User: The target is the ribosomal silencing factor RsfS from a Myxococcales bacterium: MTSPTAPTPDTTDAPNQAADDTARRTALQIVGAALDKKAVNAQIVDVRGKVDYCDYVVVMSGRSDRQVTAITKGIDRDLREKHGVRPLGVEGLAQARWVLMDFGDVIVHVFHDEVRGYYDLEALWMDAPRVPYDAAPAD

The starting minibinder is: DDDEEFIEALEGLLEFLESVGGFTPEELRNLIESVIEKAEGINIPQSIIDELEALLNMAEKPDAVEPIRALLAFILRRQRRRRRRRRRQ

The two are predicted to dock like this:
């Protein structure tokens, strides 16, 4: 039996829609926690079908190493306490210039503001769509 | 197998970054290039090769060793998870 004709031109028949919804929700929860710690310039990048290693990349900045640390720890605490989610790994926290948090299908980059453009890492995902989010911190 | 060869190459690069004797920037760039060449020869997805190219670009800047180590450790952890997923299928 052939699959029915796709109703939209950009629809992919993801074999695991529930996992896609979970990854998107996790990305939104991460941004919410980060905004509570005054993260700036946060973007959720939808990289499904564009890279082989995750579904979403979340990029944001802190204005100091102390703020980068606070953002990272705030994300870790909020996801653990409110959502039962822990990162699989965290790199870069000791220097707090560029922290990487691995949530599996969601990858988080917390940059010190001075570092974010220096290595031009975001060029890897320049053409990928962005996911909108509510910029007001939620309670 | 390609996953194991790639993981070993990444582990070798990580060990190099952590070596007590130090290294020159040229030595680091050459090793990253060799890992890229290995990846290109063994069916590693282009998006992962692009991340390795980002490491190479980072190596052209001063004080990049710790950021390179962090991203490399991250890539390696992720590749080990990818290997486990494929073995369980």
């Amino acid at each position: 039996m052939t699959s029915p004709t796709a109703p939209t031109p950009d629809t992919t028949d993801a074999p695991n829609q529930a996992a896609d919804d979970t990854a998107r929700r996790t990305a939104l929860q991460i941004v919410g926690a980060a905004l509570d710690k005054k993260a700036v310039n946060a973007q959720i990048v939808d990289v499904r079908g564009k890279v082989d290693y995750c579904d979403y990349v979340v990029v944001m900045s802190g204005r100091s190493d102390r703020q980068v640390t606070a953002i990272t720890k705030g994300i870790d605490r909020d996801l653990r306490e409110k959502h039962g989610v822990r990162p699989l790994g965290v790199e870069g926290l000791a220097q707090a210039r560029w922290v990487l948090m691995d949530f599996g299908d969601v990858i988080v980059h917390v940059f010190h503001d001075e570092v974010r453009g220096y290595y031009d890492l975001e060029a890897l995902w320049m053409d990928a769509p962005r996911v909108p989010y509510d910029a007001a911190p939620a309670d | 197998d390609d996953d194991e060869e790639f993981i070993e190459a990444l582990e070798g690069l990580l060990e190099f970054l952590e070596s007590v004797g130090g290294f020159t920037p040229e030595e680091l760039r050459n090793l990253i290039e060799s890992v890229i060449e290995k990846a290109e020869g063994i069916n590693i997805p282009q998006s992962i090769i692009d991340e390795l190219e980002a490491l190479l670009n980072m190596a052209e800047k001063p004080d990049a060793v710790e950021p390179i180590r962090a991203l490399l450790a991250f890539i390696l952890r992720r590749q080990r998870r990818r290997r486990r997923r494929r073995r369980r299928q």

Where do they meet?

Advisor: The binder's third and fourth helices and nearby loops cover target strands bearing Leu88, Glu91, Trp98, Leu100, Asp102 and Ile107. The site also includes the target's Lys50 to Tyr53 loop and its Tyr118 to Leu124 stretch. All structures and effects here are computed by comparing predicted complexes, and none is measured. Each candidate adds binder mutations to the template, the best design so far.

User: Is the candidate with leucine 71 to valine and arginine 81 to lysine a stronger binder than the starting template?

Advisor: No, it is predicted to be far weaker. Leu71 grazes the target's Trp98, Leu100 and Leu121, while valine reaches only Leu100. Lys81 loses the arginine's packing on target Leu88. Either shorter side chain could be responsible.

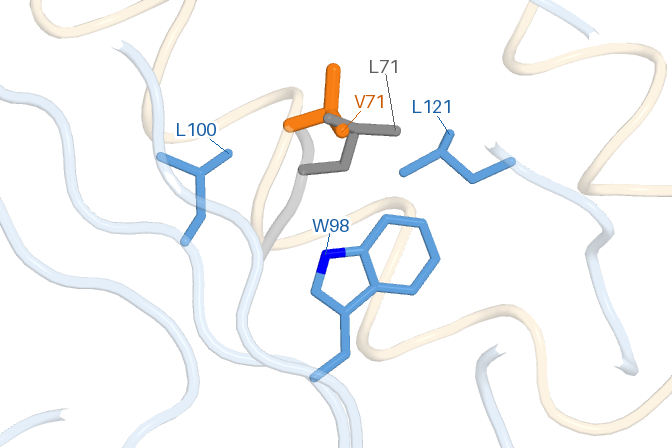
Leucine 71 to valine near target Trp98, Leu100 and Leu121, with the old side chain gray, the new one orange and target residues blue. In every panel, a dashed line is a polar contact in that particular model; some don't hold up in repeat predictions, and the text doesn't count them.

User: Does alanine 70 to glycine improve binding?

Advisor: No, predicted binding declines sharply. Ala70 brushes the target's Glu91, Gly92 and Leu100, and glycine keeps only a light touch on Glu91. Binder Ser47 also loses its hydrogen bond to the backbone of target Asp52. Glycine may loosen the helix, though these small changes hardly explain so large a drop.

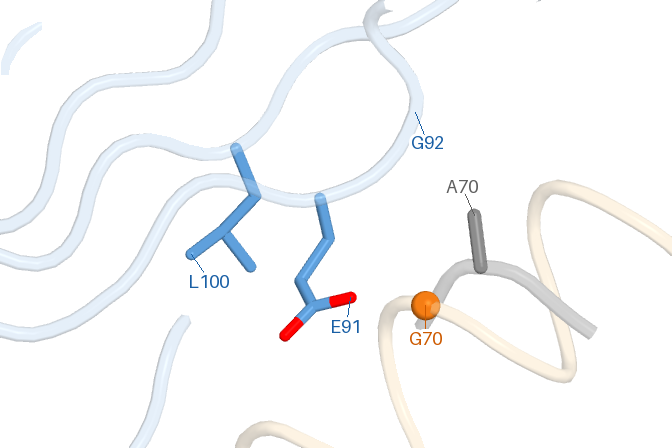
Alanine 70 to glycine near target Glu91, Gly92 and Leu100.

User: How would aspartate 50 to valine with arginine 85 to glutamine change engagement with the target?

Advisor: It greatly weakens predicted engagement, and no reliable binding arrangement emerges. In the template, Asp50 only skims target Leu124 and Arg85 has no lasting partner, so the contacts leave this unexplained.

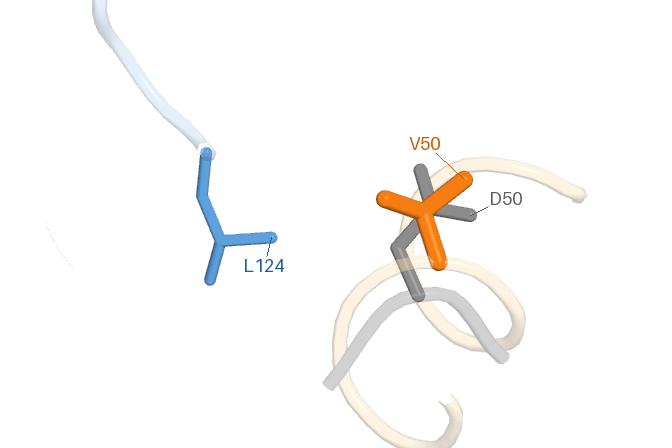
Aspartate 50 to valine near target Leu124.

User: Does proline 45 to serine with alanine 70 to glycine make a stronger binder?

Advisor: Yes, it is predicted to be stronger, and this becomes the template. Pro45 rests against target Asp52, whereas serine's hydroxyl can donate a hydrogen bond, and Ser45 forms one with it. Gly70 still just brushes target Glu91. Binder Arg77 and Arg82 gain salt bridges to target Asp102 and Asp52, respectively. Since the glycine alone fares much worse, the serine appears to supply the gain.

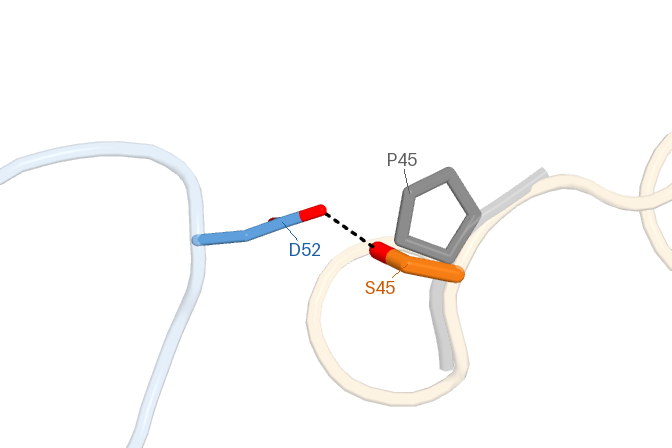
Proline 45 to serine beside target Asp52.

User: Is binding improved by serine 47 to lysine with alanine 54 to valine?

Advisor: No, modelled binding falls steeply. Ser47 lies against the target's Val51 and Tyr53 and hydrogen bonds to both the backbone and side chain of Asp52. Lysine merely leans on Asp52, while position 54 touches target Leu124 before and after. The lost bonds are a plausible cause, though the mutations are not separated.

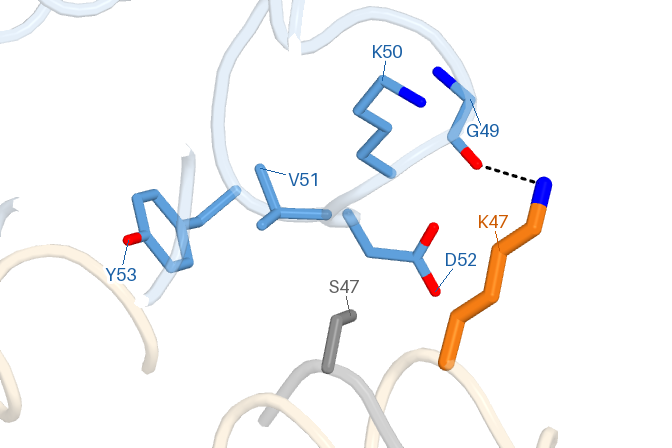
Serine 47 to lysine beside target residues Gly49 through Tyr53.

User: What do serine 47 to arginine and methionine 58 to valine do to engagement?

Advisor: They are predicted to weaken it greatly. Arg47 trades the serine's hydrogen bonds for a salt bridge to target Asp52 and a bond to the backbone of target Gly49. Val58 keeps methionine's partners, target Trp98 and Tyr119. The binder shifts, however, and its Ser45 lets go of Asp52. Even a complementary charge may be too bulky at position 47.

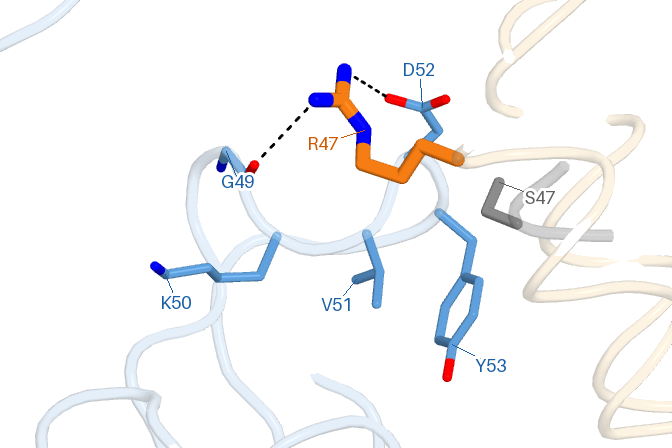
Serine 47 to arginine beside target residues Gly49 through Tyr53.

User: Is the candidate with lysine 61 to leucine and arginine 69 to tyrosine stronger?

Advisor: No, it is predicted to be much weaker, with no dependable placement on the target. In the template, Lys61 lies against target Tyr118 and Tyr119, and Arg69 forms a salt bridge with target Glu91. Tyrosine cannot replace that charge, but either mutation could matter.

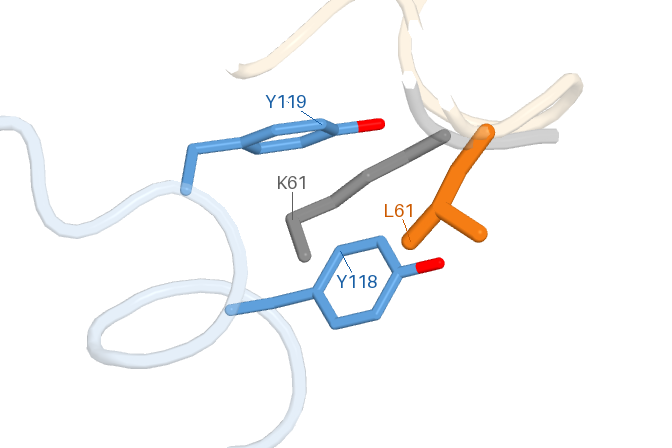
Lysine 61 to leucine near target Tyr118 and Tyr119, with the candidate laid onto the template's pose.

User: Does lysine 61 to threonine alone improve binding?

Advisor: No, computed binding drops a long way. Threonine keeps target Tyr118 but loses Tyr119. The binder moves, and its Ser45 and Ser47 lose their hydrogen bonds to target Asp52. Lysine's long, flexible chain probably helps seat the binder by lying along both rings.

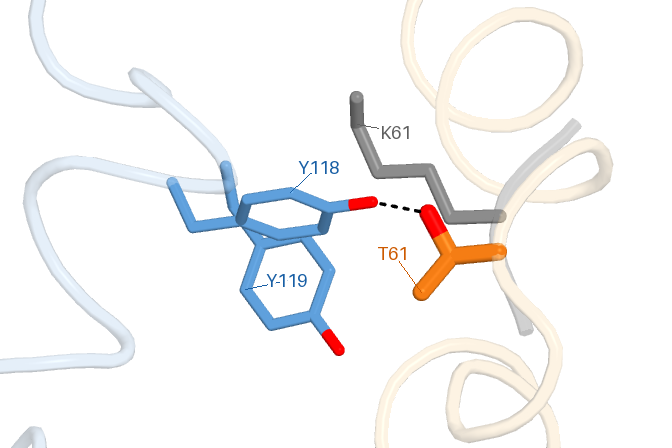
Lysine 61 to threonine near target Tyr118 and Tyr119.

User: How would arginine 78 to tyrosine change engagement?

Advisor: It strengthens predicted engagement and is carried into the template. Arg78 packs only against target Tyr53. Tyrosine keeps that contact, adds packing on Asp52, and hydrogen bonds to that aspartate's backbone and side chain. A rigid ring tipped with a hydroxyl seems well suited to a loop offering both aromatic and polar partners.

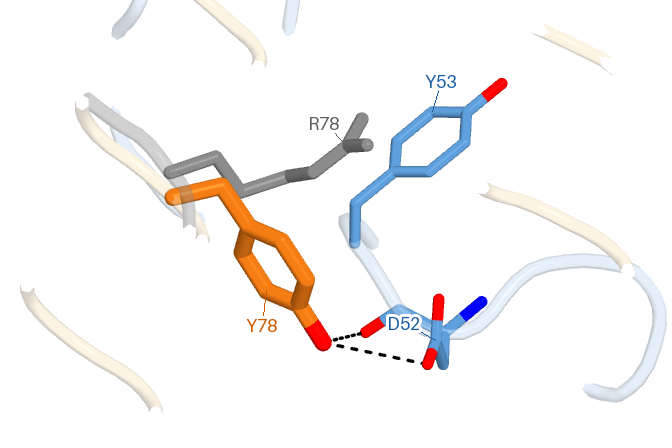
Arginine 78 to tyrosine beside target Asp52 and Tyr53.

User: Do glutamate 66 to tyrosine and leucine 71 to phenylalanine give a stronger binder?

Advisor: No, the prediction is far weaker. Tyr66 touches target Gln95 just as glutamate does. Leu71 sits against target Trp98 in this template, but phenylalanine loses that contact and only grazes Leu100. Binder Tyr78 also drops a bond to target Asp52. Leucine's shape may fit best here, although neither replacement for it is tried alone.

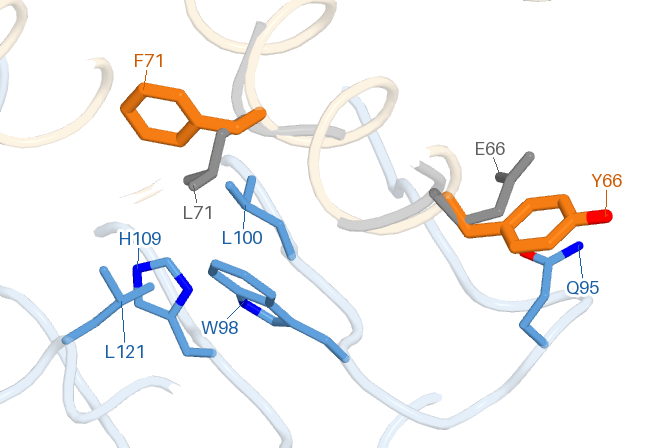
Leucine 71 to phenylalanine and glutamate 66 to tyrosine, with target Gln95, Trp98, Leu100, His109 and Leu121.

User: Has binding improved with proline 67 to phenylalanine and tyrosine 78 to isoleucine?

Advisor: No, predicted binding declines. Phe67 keeps proline's contacts with target Trp98 and Tyr119 and adds Arg97 and Val115, but binder Met58 and Leu71 lose touch with Trp98. Ile78 retains target Tyr53 and, lacking a hydroxyl, gives up the bonds to Asp52. The added surface apparently cannot offset these losses.

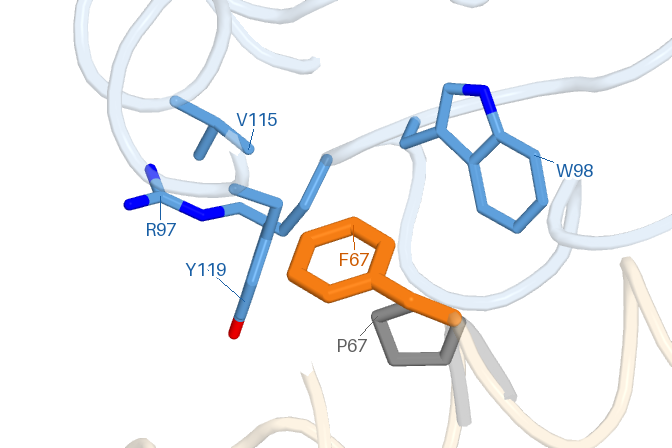
Proline 67 to phenylalanine among target Arg97, Trp98, Val115 and Tyr119.

User: What does serine 34 to lysine do to engagement?

Advisor: It leaves predicted engagement about the same, so the template stays. Position 34 is in the binder's second helix, and neither side chain makes lasting contact with the target.

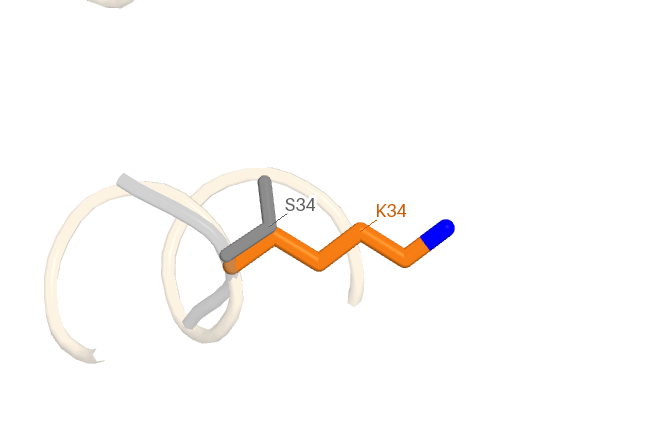
Serine 34 to lysine, with no target residue close enough to draw.

User: Is the candidate with proline 67 to leucine and arginine 81 to asparagine stronger?

Advisor: No, it is modelled as far weaker. Leu67 retains proline's contacts with target Trp98 and Tyr119. Arg81 lies on target Leu88 and forms a salt bridge with Asp102, and the short, neutral asparagine does neither. Together with the earlier lysine, this suggests arginine's reach matters, though both results involve a second mutation.

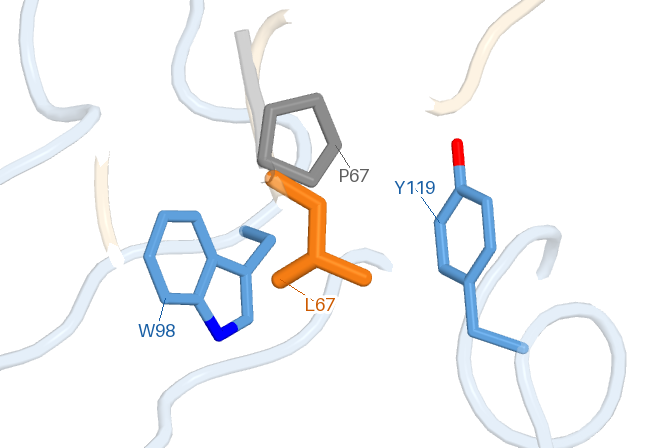
Proline 67 to leucine against target Trp98 and Tyr119.

User: Do serine 45 to glycine and tyrosine 78 to asparagine improve binding?

Advisor: No, expected binding declines heavily. Gly45 loses the serine's bond to target Asp52. Asn78 stays against target Tyr53 but bonds to the backbone of Gly104 instead of Asp52. The binder shifts and its Ser47 releases Asp52 too, so the collapse of this network is a likely cause.

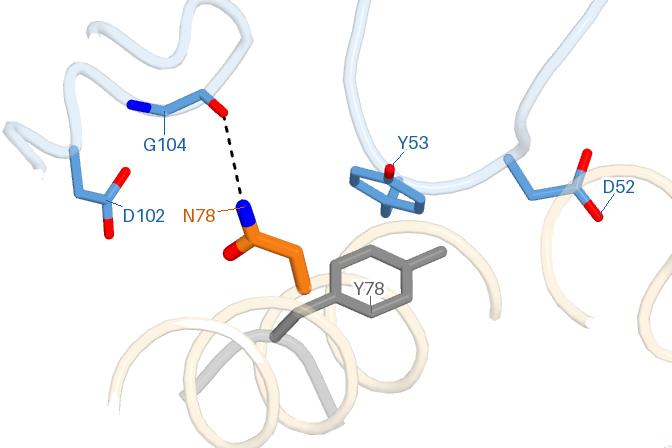
Tyrosine 78 to asparagine near target Asp52, Tyr53, Asp102 and Gly104.

User: How would serine 47 to phenylalanine change engagement?

Advisor: It greatly weakens engagement in the prediction. The ring spreads over target Lys50 through Tyr53 but cannot make the serine's hydrogen bonds to Asp52. Binder Tyr78 also loses its packing and a bond there. This single mutation suggests that bulk is a poor substitute for a small, well-placed hydroxyl.

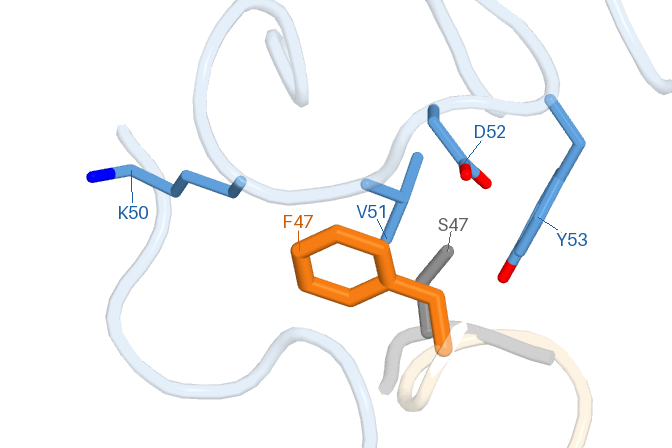
Serine 47 to phenylalanine beside target Lys50, Val51, Asp52 and Tyr53.

User: Does serine 47 to threonine with methionine 58 to glutamate make a stronger binder?

Advisor: No, a much weaker one is predicted. Threonine preserves most of the serine's contacts, losing the bond to the backbone of target Asp52. Glu58 abandons methionine's packing on target Trp98 and Tyr119, and binder Lys61 and Leu71 lose contacts with that patch too. A charge probably suits those rings poorly, but threonine may share the blame.

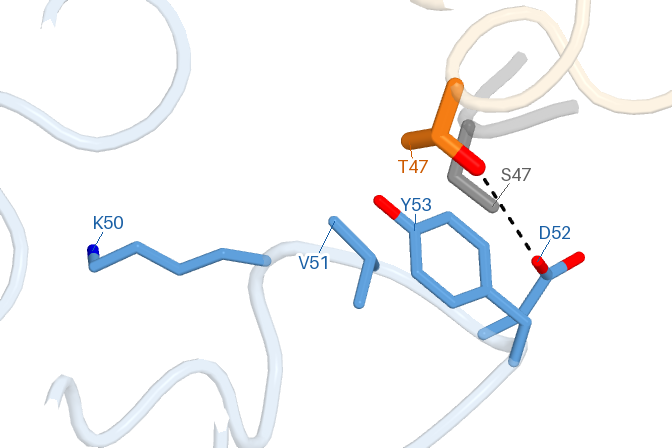
Serine 47 to threonine beside target Lys50, Val51, Asp52 and Tyr53.

User: Is binding improved by glutamate 51 to isoleucine with alanine 54 to leucine?

Advisor: Yes, predicted binding improves, and both mutations join the template. Ile51 gives up glutamate's hydrogen bond to target Tyr53 but still lies against the ring. Ala54 scarcely reaches target Leu121 and Leu124, whereas leucine packs against both. Burying more nonpolar surface along the third helix plausibly helps, though the credit cannot be divided.

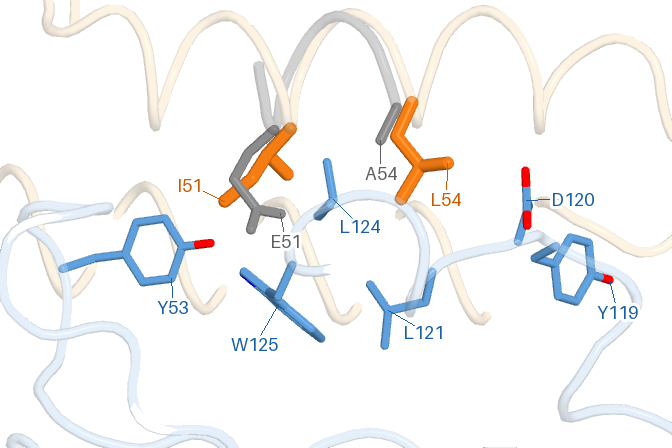
Glutamate 51 to isoleucine and alanine 54 to leucine, with target Tyr53, Tyr119, Asp120, Leu121, Leu124 and Trp125.

User: What do glycine 41 to glutamate and glycine 70 to serine do to engagement?

Advisor: Computed engagement is essentially unchanged, and the template stands. Position 41 has no steady target partner either way. Ser70 rests on target Glu91, where glycine only brushes Glu91 and Leu100, without evident benefit.

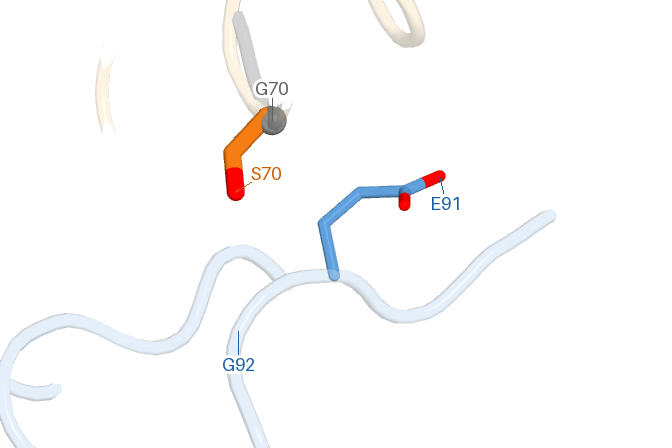
Glycine 70 to serine near target Glu91 and Gly92.

User: Is the candidate with methionine 58 to valine and phenylalanine 74 to arginine stronger?

Advisor: No, it is predicted to be far weaker. Val58 keeps target Tyr119 but loses Trp98. Phe74 nestles among the target's Tyr53, Leu100, Asp102 and Ile107. Arginine gains a salt bridge to Asp102 and a bond to the Tyr53 backbone, yet loses Leu100, while binder Ser47 releases target Asp52. The new polar contacts seem unable to repay the lost packing and bonds.

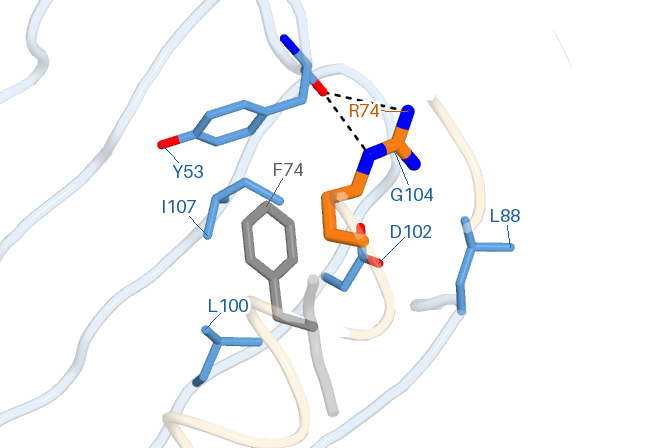
Phenylalanine 74 to arginine among target Tyr53, Leu88, Leu100, Asp102, Gly104 and Ile107.

User: Which design is best overall?

Advisor: It carries proline 45 to serine, glutamate 51 to isoleucine, alanine 54 to leucine, alanine 70 to glycine and arginine 78 to tyrosine. It is predicted to bind far better than the start, with a confidently modelled interface.

Its sequence is: DDDEEFIEALEGLLEFLESVGGFTPEELRNLIESVIEKAEGINISQSIIDILELLLNMAEKPDAVEPIRGLLAFILRYQRRRRRRRRRQ

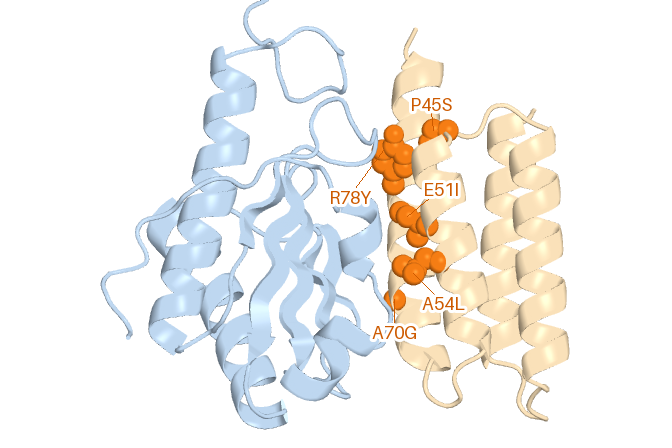
The final complex, with the target pale blue, the binder pale orange and side chains that differ from the start as orange spheres.

User: What does this target want from a binder?

Advisor: The predictions favor hydroxyl groups around target Asp52, supplied by binder Ser45, Ser47 and Tyr78. Beside them, they favor nonpolar packing: binder Ile51 on target Tyr53, Leu54 on Leu121 and Leu124, and Phe74 over Leu100 and Ile107. Binder Met58, Pro67 and Leu71 cover target Trp98, while the long chain of binder Lys61 spans target Tyr118 and Tyr119. On the strands, binder Arg77 and Arg81 lie against target Leu88 and pair with Asp102, with Arg77 also reaching Glu91.

They disfavor bulk at binder position 47, threonine at 61, and glycine at 70 without the accompanying Ser45. Less certainly, because those mutations come in pairs, they argue against charges at 58 or 74, shorter side chains at 81, and replacing Pro67, Leu71 or Tyr78. New contacts seldom appear worthwhile when they disturb the hydrogen bonds around target Asp52.